User: The target is an SRPBCC family protein from Cellulosimicrobium.

Target sequence: MGGTLFDREVSSTVAVAAPVEQAWRALLIVLGAEADVPGVPVAFGAMAGRLRDAVPGDGLAVRARVGGRAYELSAHLVPRGAQCDLTVDAAPDDVDGAQTDGRWHHHQAYQAMKRLVRALAREVSRVAGDAAGPVAR

Starting binder, an 80-residue minibinder: SMPDFSGLNVIMKFPLRLRGRDFVVLLSRFRARDERGEPAYRFTFHVHDLEGNKLYTIRVIAKEVEDAYRKFLALLDALL

Here is the predicted structure of the unmutated complex.
């Protein structure tokens, strides 16, 4: 058995009622990213970090901290006709060795990250959808 | 034939044709540890059809992307 709870990735996929370009802009807005280049600060909820990679219209990756733990998070966009899907993934950053607190502590972190990833995806979808149509919300 | 992974940092997108079907694959690479506790990467392959429908998510632990890709192809082939 190779994995532990803290090694599991979390993922959320949502439909975005907007073209990919609008979804990309919404993603940057929700993350508070002033540019789509490596090193730019980002934040969402309890997460704070920096962009590590960005391919405009396709996806981005973030190295971030949540509750004192390091995570790697990515977001990917896939066009679906005039709309798109957004997938957000996150996993613990194992390389710095900060994950030795015990399984119970990592389970709580896993659940918190699961909630954060889901919330991020939904917020991007909401912002993108609001910008795309006459429905003001 | 293997995609050119020389540009891979953390994320990448590439086309794939397997068993006569066309896919678009989104790849992410996260730092991880292997079963021996040695530094490695967790590679996640998100497989879509040409219409954008998500079909599979395949995760592989490996030290290098080329090894991860070969494992990914074997796993995907078994699903088709």

Advisor: The structures and binding effects discussed here are all computed, with each outcome reflecting how a structure prediction model rates the interface rather than any measurement.

User: What does Phe30→Ile do in the binder?

Advisor: It brings a large predicted loss. Phe30, on the binder's second strand, rests against the target's Glu72, Leu73, Ser74 and Ala91. With isoleucine, the model cannot place the binder reliably. A shorter, branched side chain may fail to cover the surface that the flat ring spans.

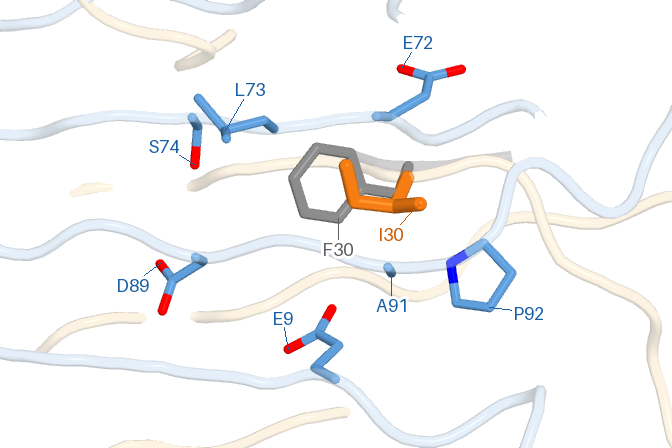
Phe30→Ile overlaid on the earlier pose near target Glu72, Leu73, Ser74 and Ala91, with the old side chain gray, the new one orange and target residues blue. In every panel, a dashed line is a polar contact in that particular model; the text counts only contacts that most of the models share.

User: And Phe30→Tyr?

Advisor: This design scores below the starting binder, which remains the baseline. The pose is again uncertain, so there are no new contacts to interpret. Tyrosine keeps the ring, but its hydroxyl may lack room or a partner here.

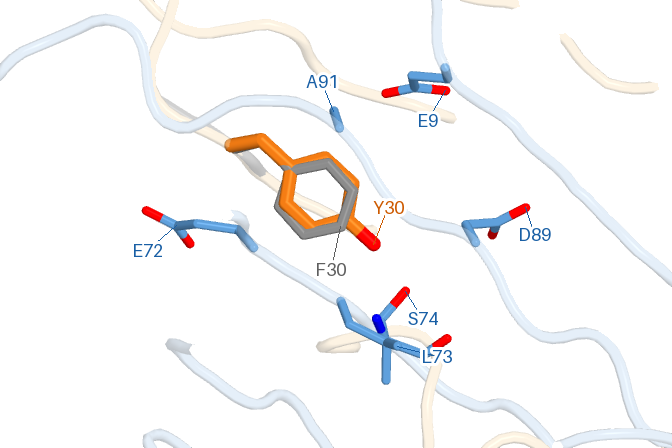
Phe30→Tyr overlaid on the earlier pose beside target Glu72, Leu73, Ser74 and Ala91.

User: How does Lys13→Glu fare?

Advisor: The predicted effect is negative. Lys13, on the first strand, forms a salt bridge with the target's Asp58. The glutamate design has no dependable pose, plausibly because the change turns attraction into repulsion.

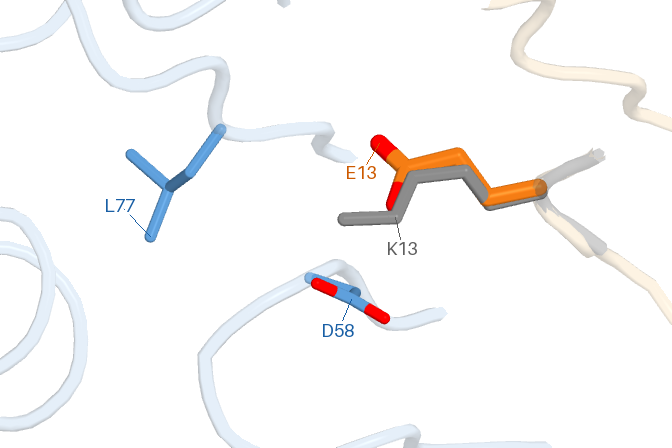
Lys13→Glu overlaid on the earlier pose near target Asp58.

User: What about Val10→Ser?

Advisor: That is a large predicted gain, and it becomes the baseline. Val10, in a binder loop, lies against the target's Arg52, Asp53 and Ala61. Serine keeps the backbone hydrogen bond to Asp53, leaves Ala61 and adds a hydrogen bond to Arg52. A small polar residue probably suits these charged neighbors better. Elsewhere, the binder's Arg31 gains a backbone hydrogen bond to the target's Glu72.

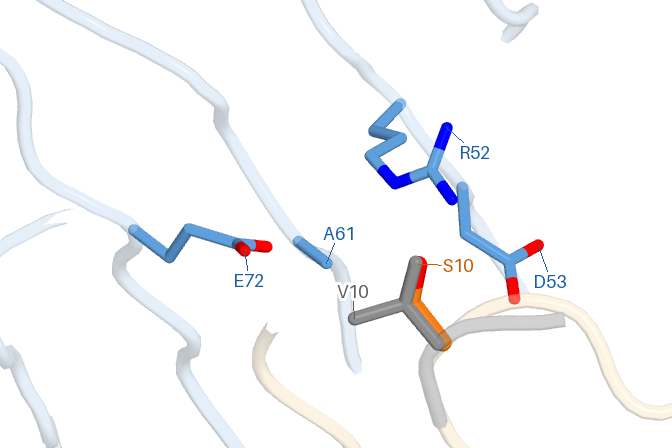
Val10→Ser with target Arg52, Asp53 and Ala61.

User: What happens with Leu26→Tyr?

Advisor: It comes out ahead in the prediction and is carried forward. On the second strand, both residues touch the target's His76 and Val78, but a broad ring may cover them better. The binder's Arg59 also picks up a salt bridge to the target's Asp89, so the benefit need not be purely local.

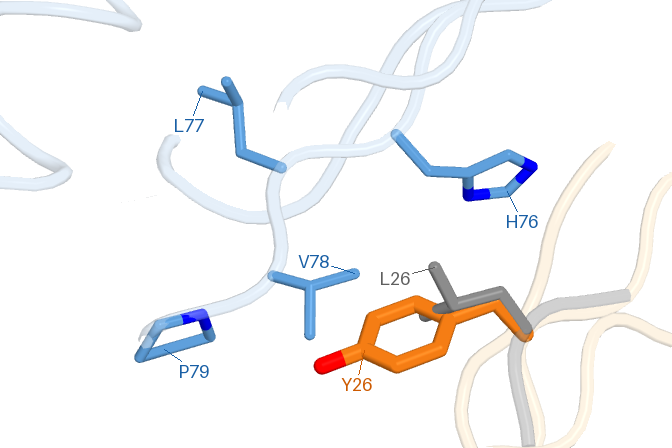
Leu26→Tyr beside target His76, Leu77 and Val78.

User: What does Phe30→Gln do on this baseline?

Advisor: It is predicted to be damaging. Phe30 now reaches the target's Glu72 through Ser74 and Asp89 through Ala91. Glutamine contacts only Glu72, hydrogen bonding to its backbone. That bond apparently cannot make up for the ring's broad fit.

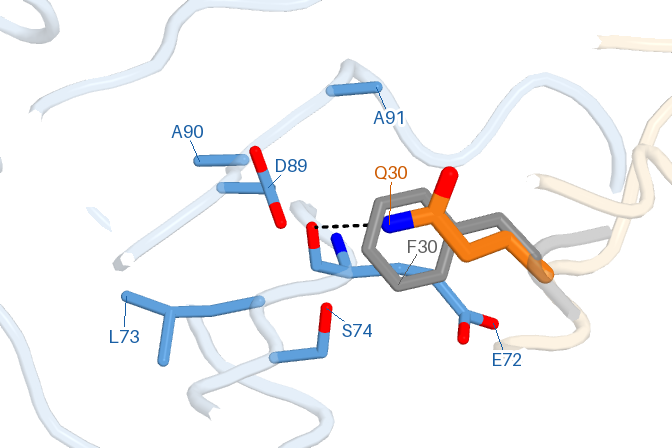
Phe30→Gln with target Glu72 through Ser74 and Asp89 through Ala91.

User: And the neighboring change, Arg29→His?

Advisor: The design scores far below the baseline. Arg29 sits near the target's Arg52, and histidine replaces that like-charge pairing with a backbone hydrogen bond to it. However, the binder's Asn9 loses its hydrogen bond to Arg52, and Ile11 loses its hold on the target's Asp53. Disturbing those contacts may cost more than easing the repulsion saves.

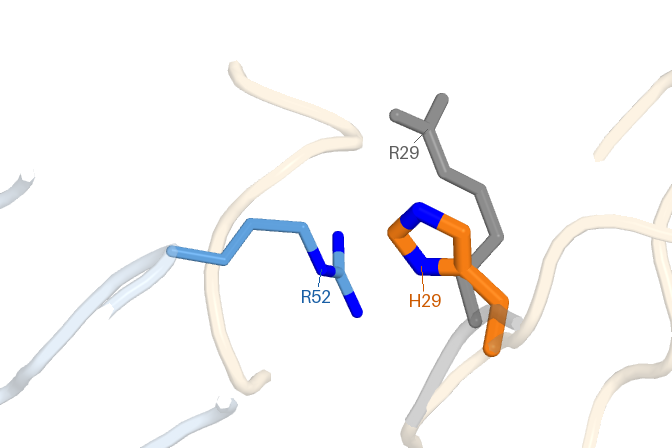
Arg29→His next to target Arg52.

User: How about the binder's Gly52→Tyr?

Advisor: It is predicted to be tolerated, scoring about level, so the baseline stays. This loop glycine only grazes the target's Val78, Pro79 and Arg80. Tyrosine finds no lasting contact, which may be why its bulk adds nothing.

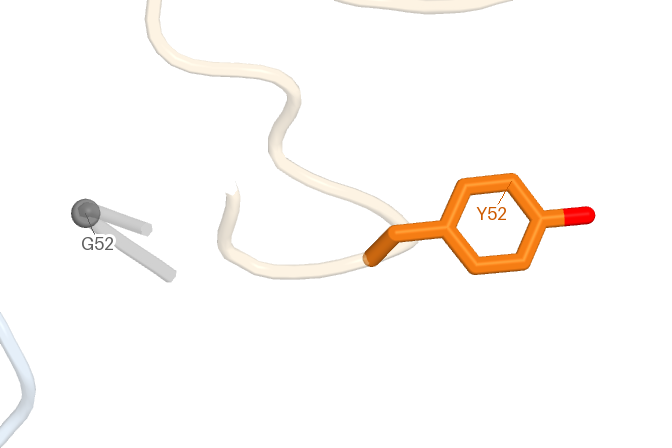
Gly52→Tyr with the old binder overlaid on the new pose and no target residue close enough to show.

User: What does Arg33→Val do?

Advisor: The prediction is essentially unchanged, and the change is not kept. Arg33, on the second strand, hydrogen bonds to the backbone of the target's loop residues Asp94 and Val95. Valine simply leans against Asp94, suggesting those bonds are dispensable.

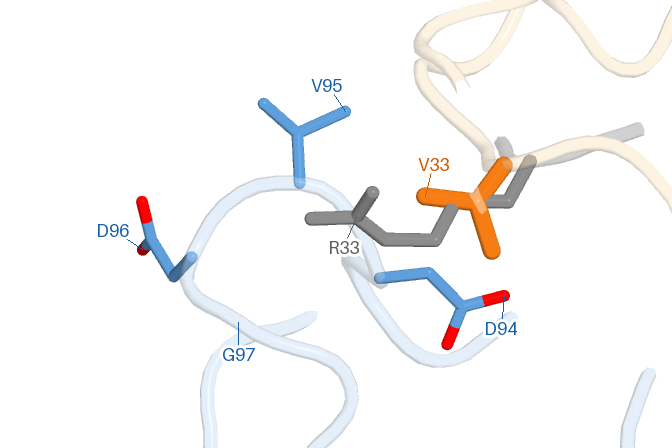
Arg33→Val beside target Asp94 and Val95.

User: And Ile11→Asn?

Advisor: The predicted effect is strongly negative. Ile11, on the first strand, makes a backbone hydrogen bond to the target's Asp53 and nestles among Val55, Gly59, Leu60 and His76. Asparagine gives all this up for a hydrogen bond to Leu60's backbone. This partly hydrophobic patch seems to need a nonpolar side chain.

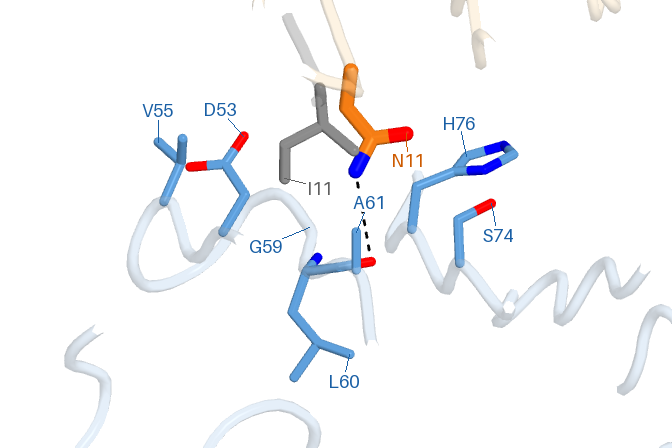
Ile11→Asn among target Asp53, Val55, Gly59, Leu60 and His76.

User: How does Ser10→Phe compare?

Advisor: It comes out behind in the prediction. Like the original valine, phenylalanine lies against the target's Arg52, Asp53 and Ala61 and keeps the backbone bond to Asp53. Serine's hydrogen bond to Arg52 goes, as do the binder's Asn9 contacts with Arg52 and Asp53. Both hydrophobic residues trail serine, which points to a preference for something small and polar.

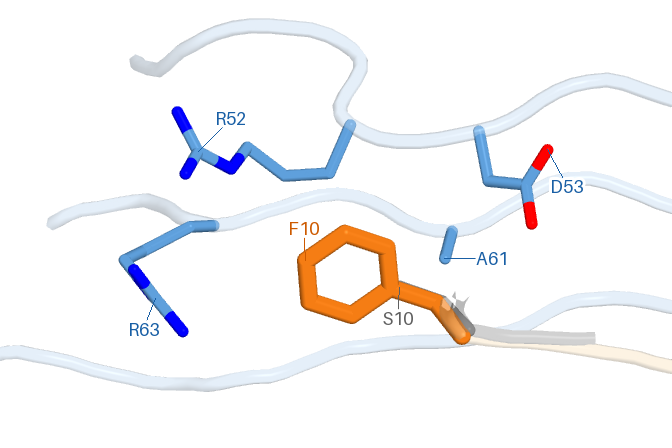
Ser10→Phe with target Arg52, Asp53 and Ala61.

User: What about Lys13→Arg?

Advisor: It scores on a par with the baseline, and lysine stays. Arginine preserves the salt bridge to the target's Asp58. Taken with the glutamate result, this suggests that positive charge matters more than the side chain's exact shape.

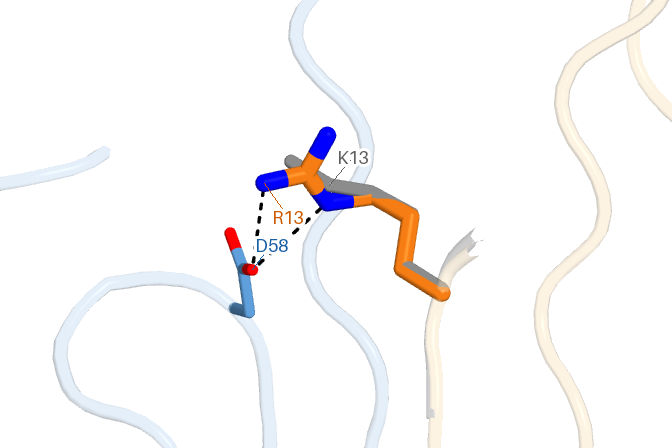
Lys13→Arg beside target Asp58.

User: What happens with His48→Tyr?

Advisor: The change is predicted to be advantageous and joins the baseline. His48, on the third strand, touches only the target's Val78. Tyrosine keeps that contact and also reaches His76, resting against it and forming a hydrogen bond. The binder's Tyr26 gains a hydrogen bond to the backbone of the target's Leu77. Together these apparently outweigh losses elsewhere, including the binder's Arg59 salt bridge to Asp89.

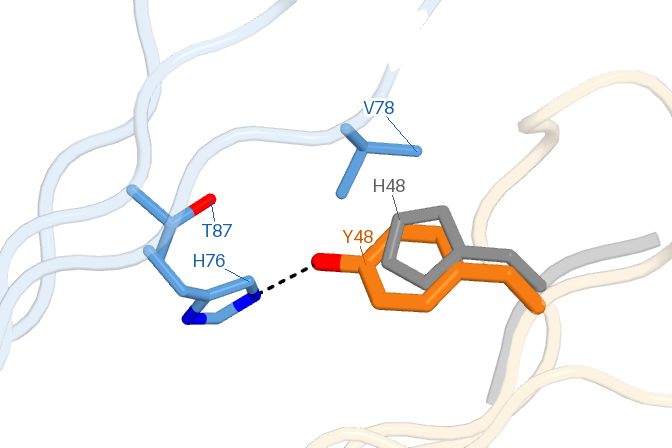
His48→Tyr with target His76 and Val78.

User: And the binder's Gly52→Ser?

Advisor: Here the predicted loss is large. Glycine skims the target's Val78 through Arg80, while serine holds no consistent contact. Farther away, the binder's Phe30 slips off the target's Ala90 and Ala91. Since tyrosine is tolerated here on an earlier baseline and also lacks a lasting contact, the local contacts do not explain this result.

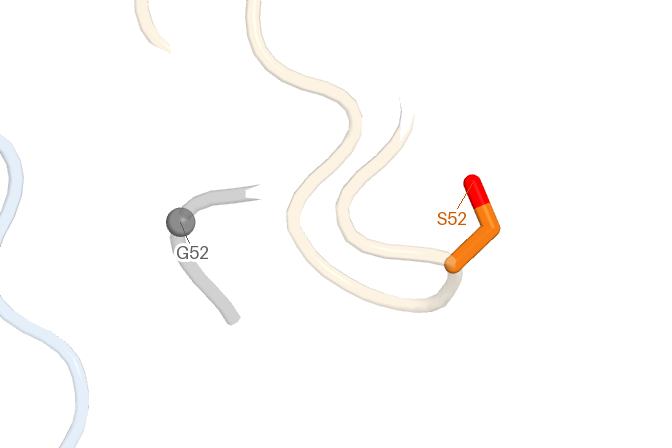
Gly52→Ser with the old binder overlaid on the new pose and no target residue near enough to draw.

User: How does Glu51→Asn fare?

Advisor: Its predicted effect is neutral, leaving the baseline as it is. Glu51, in the same loop, makes a backbone hydrogen bond to the target's Arg80. Asparagine only brushes Pro79 and Arg80, so that bond seems to contribute little.

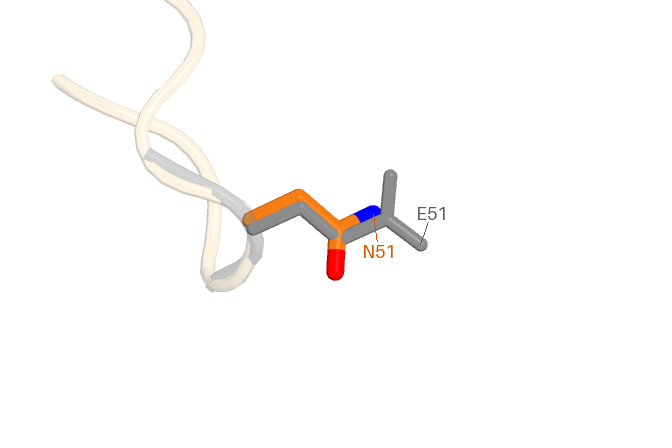
Glu51→Asn, with no target residue within drawing range.

User: What does Tyr48→Glu do?

Advisor: It falls far behind in the prediction and is not kept. Glutamate still touches the target's Val78 but loses tyrosine's contact and hydrogen bond with His76. The binder's Tyr26 also lets go of the target's Leu77. Neither histidine nor glutamate reaches His76, so tyrosine's longer, hydroxyl-tipped ring is probably what suits this spot.

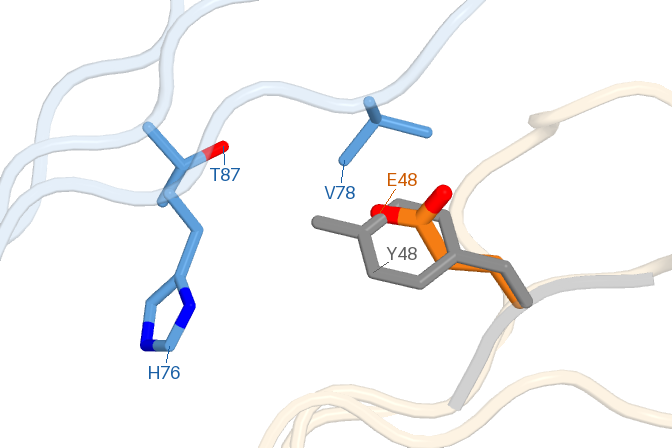
Tyr48→Glu beside target His76 and Val78.

User: Which design is best overall?

Advisor: The one combining Val10→Ser, Leu26→Tyr and His48→Tyr. It scores far above the starting binder, and its interface is predicted with confidence.

Its sequence is: SMPDFSGLNSIMKFPLRLRGRDFVVYLSRFRARDERGEPAYRFTFHVYDLEGNKLYTIRVIAKEVEDAYRKFLALLDALL

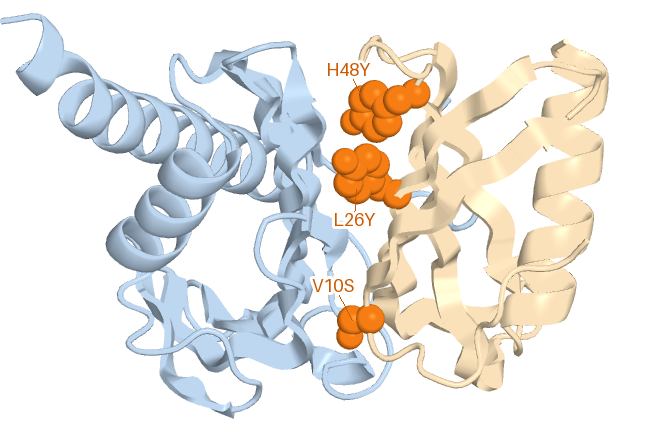
The final complex, with the target pale blue, the binder pale orange and the side chains that differ from the start as orange spheres.

User: What does this target want from a binder?

Advisor: The predictions favor nonpolar and aromatic side chains laid across the target's strands, with polar and charged residues alongside. Binder position 11 favors isoleucine against the target's Val55, Gly59 and Leu60. Position 30 favors phenylalanine over the target's Glu72 through Ser74, Ala90 and Ala91. Tyrosines at binder positions 26 and 48 cover the target's His76 and Val78, with hydrogen bonds to Leu77's backbone and to His76.

Binder position 10 favors small, polar serine beside the target's Asp53. Its hydrogen bond to Arg52 is absent from the final model and from several designs that score level, so that bond alone is unlikely to explain the preference. Position 13 favors lysine or arginine facing the target's Asp58, while positions 33 and 51 tolerate the replacements tried.

The predictions argue against acidic residues at binder positions 13 and 48, asparagine at 11, hydrophobic bulk at 10, and isoleucine, tyrosine or glutamine at 30. They also disfavor histidine at 29 and serine at 52, where the losses come with contact shifts elsewhere in the interface.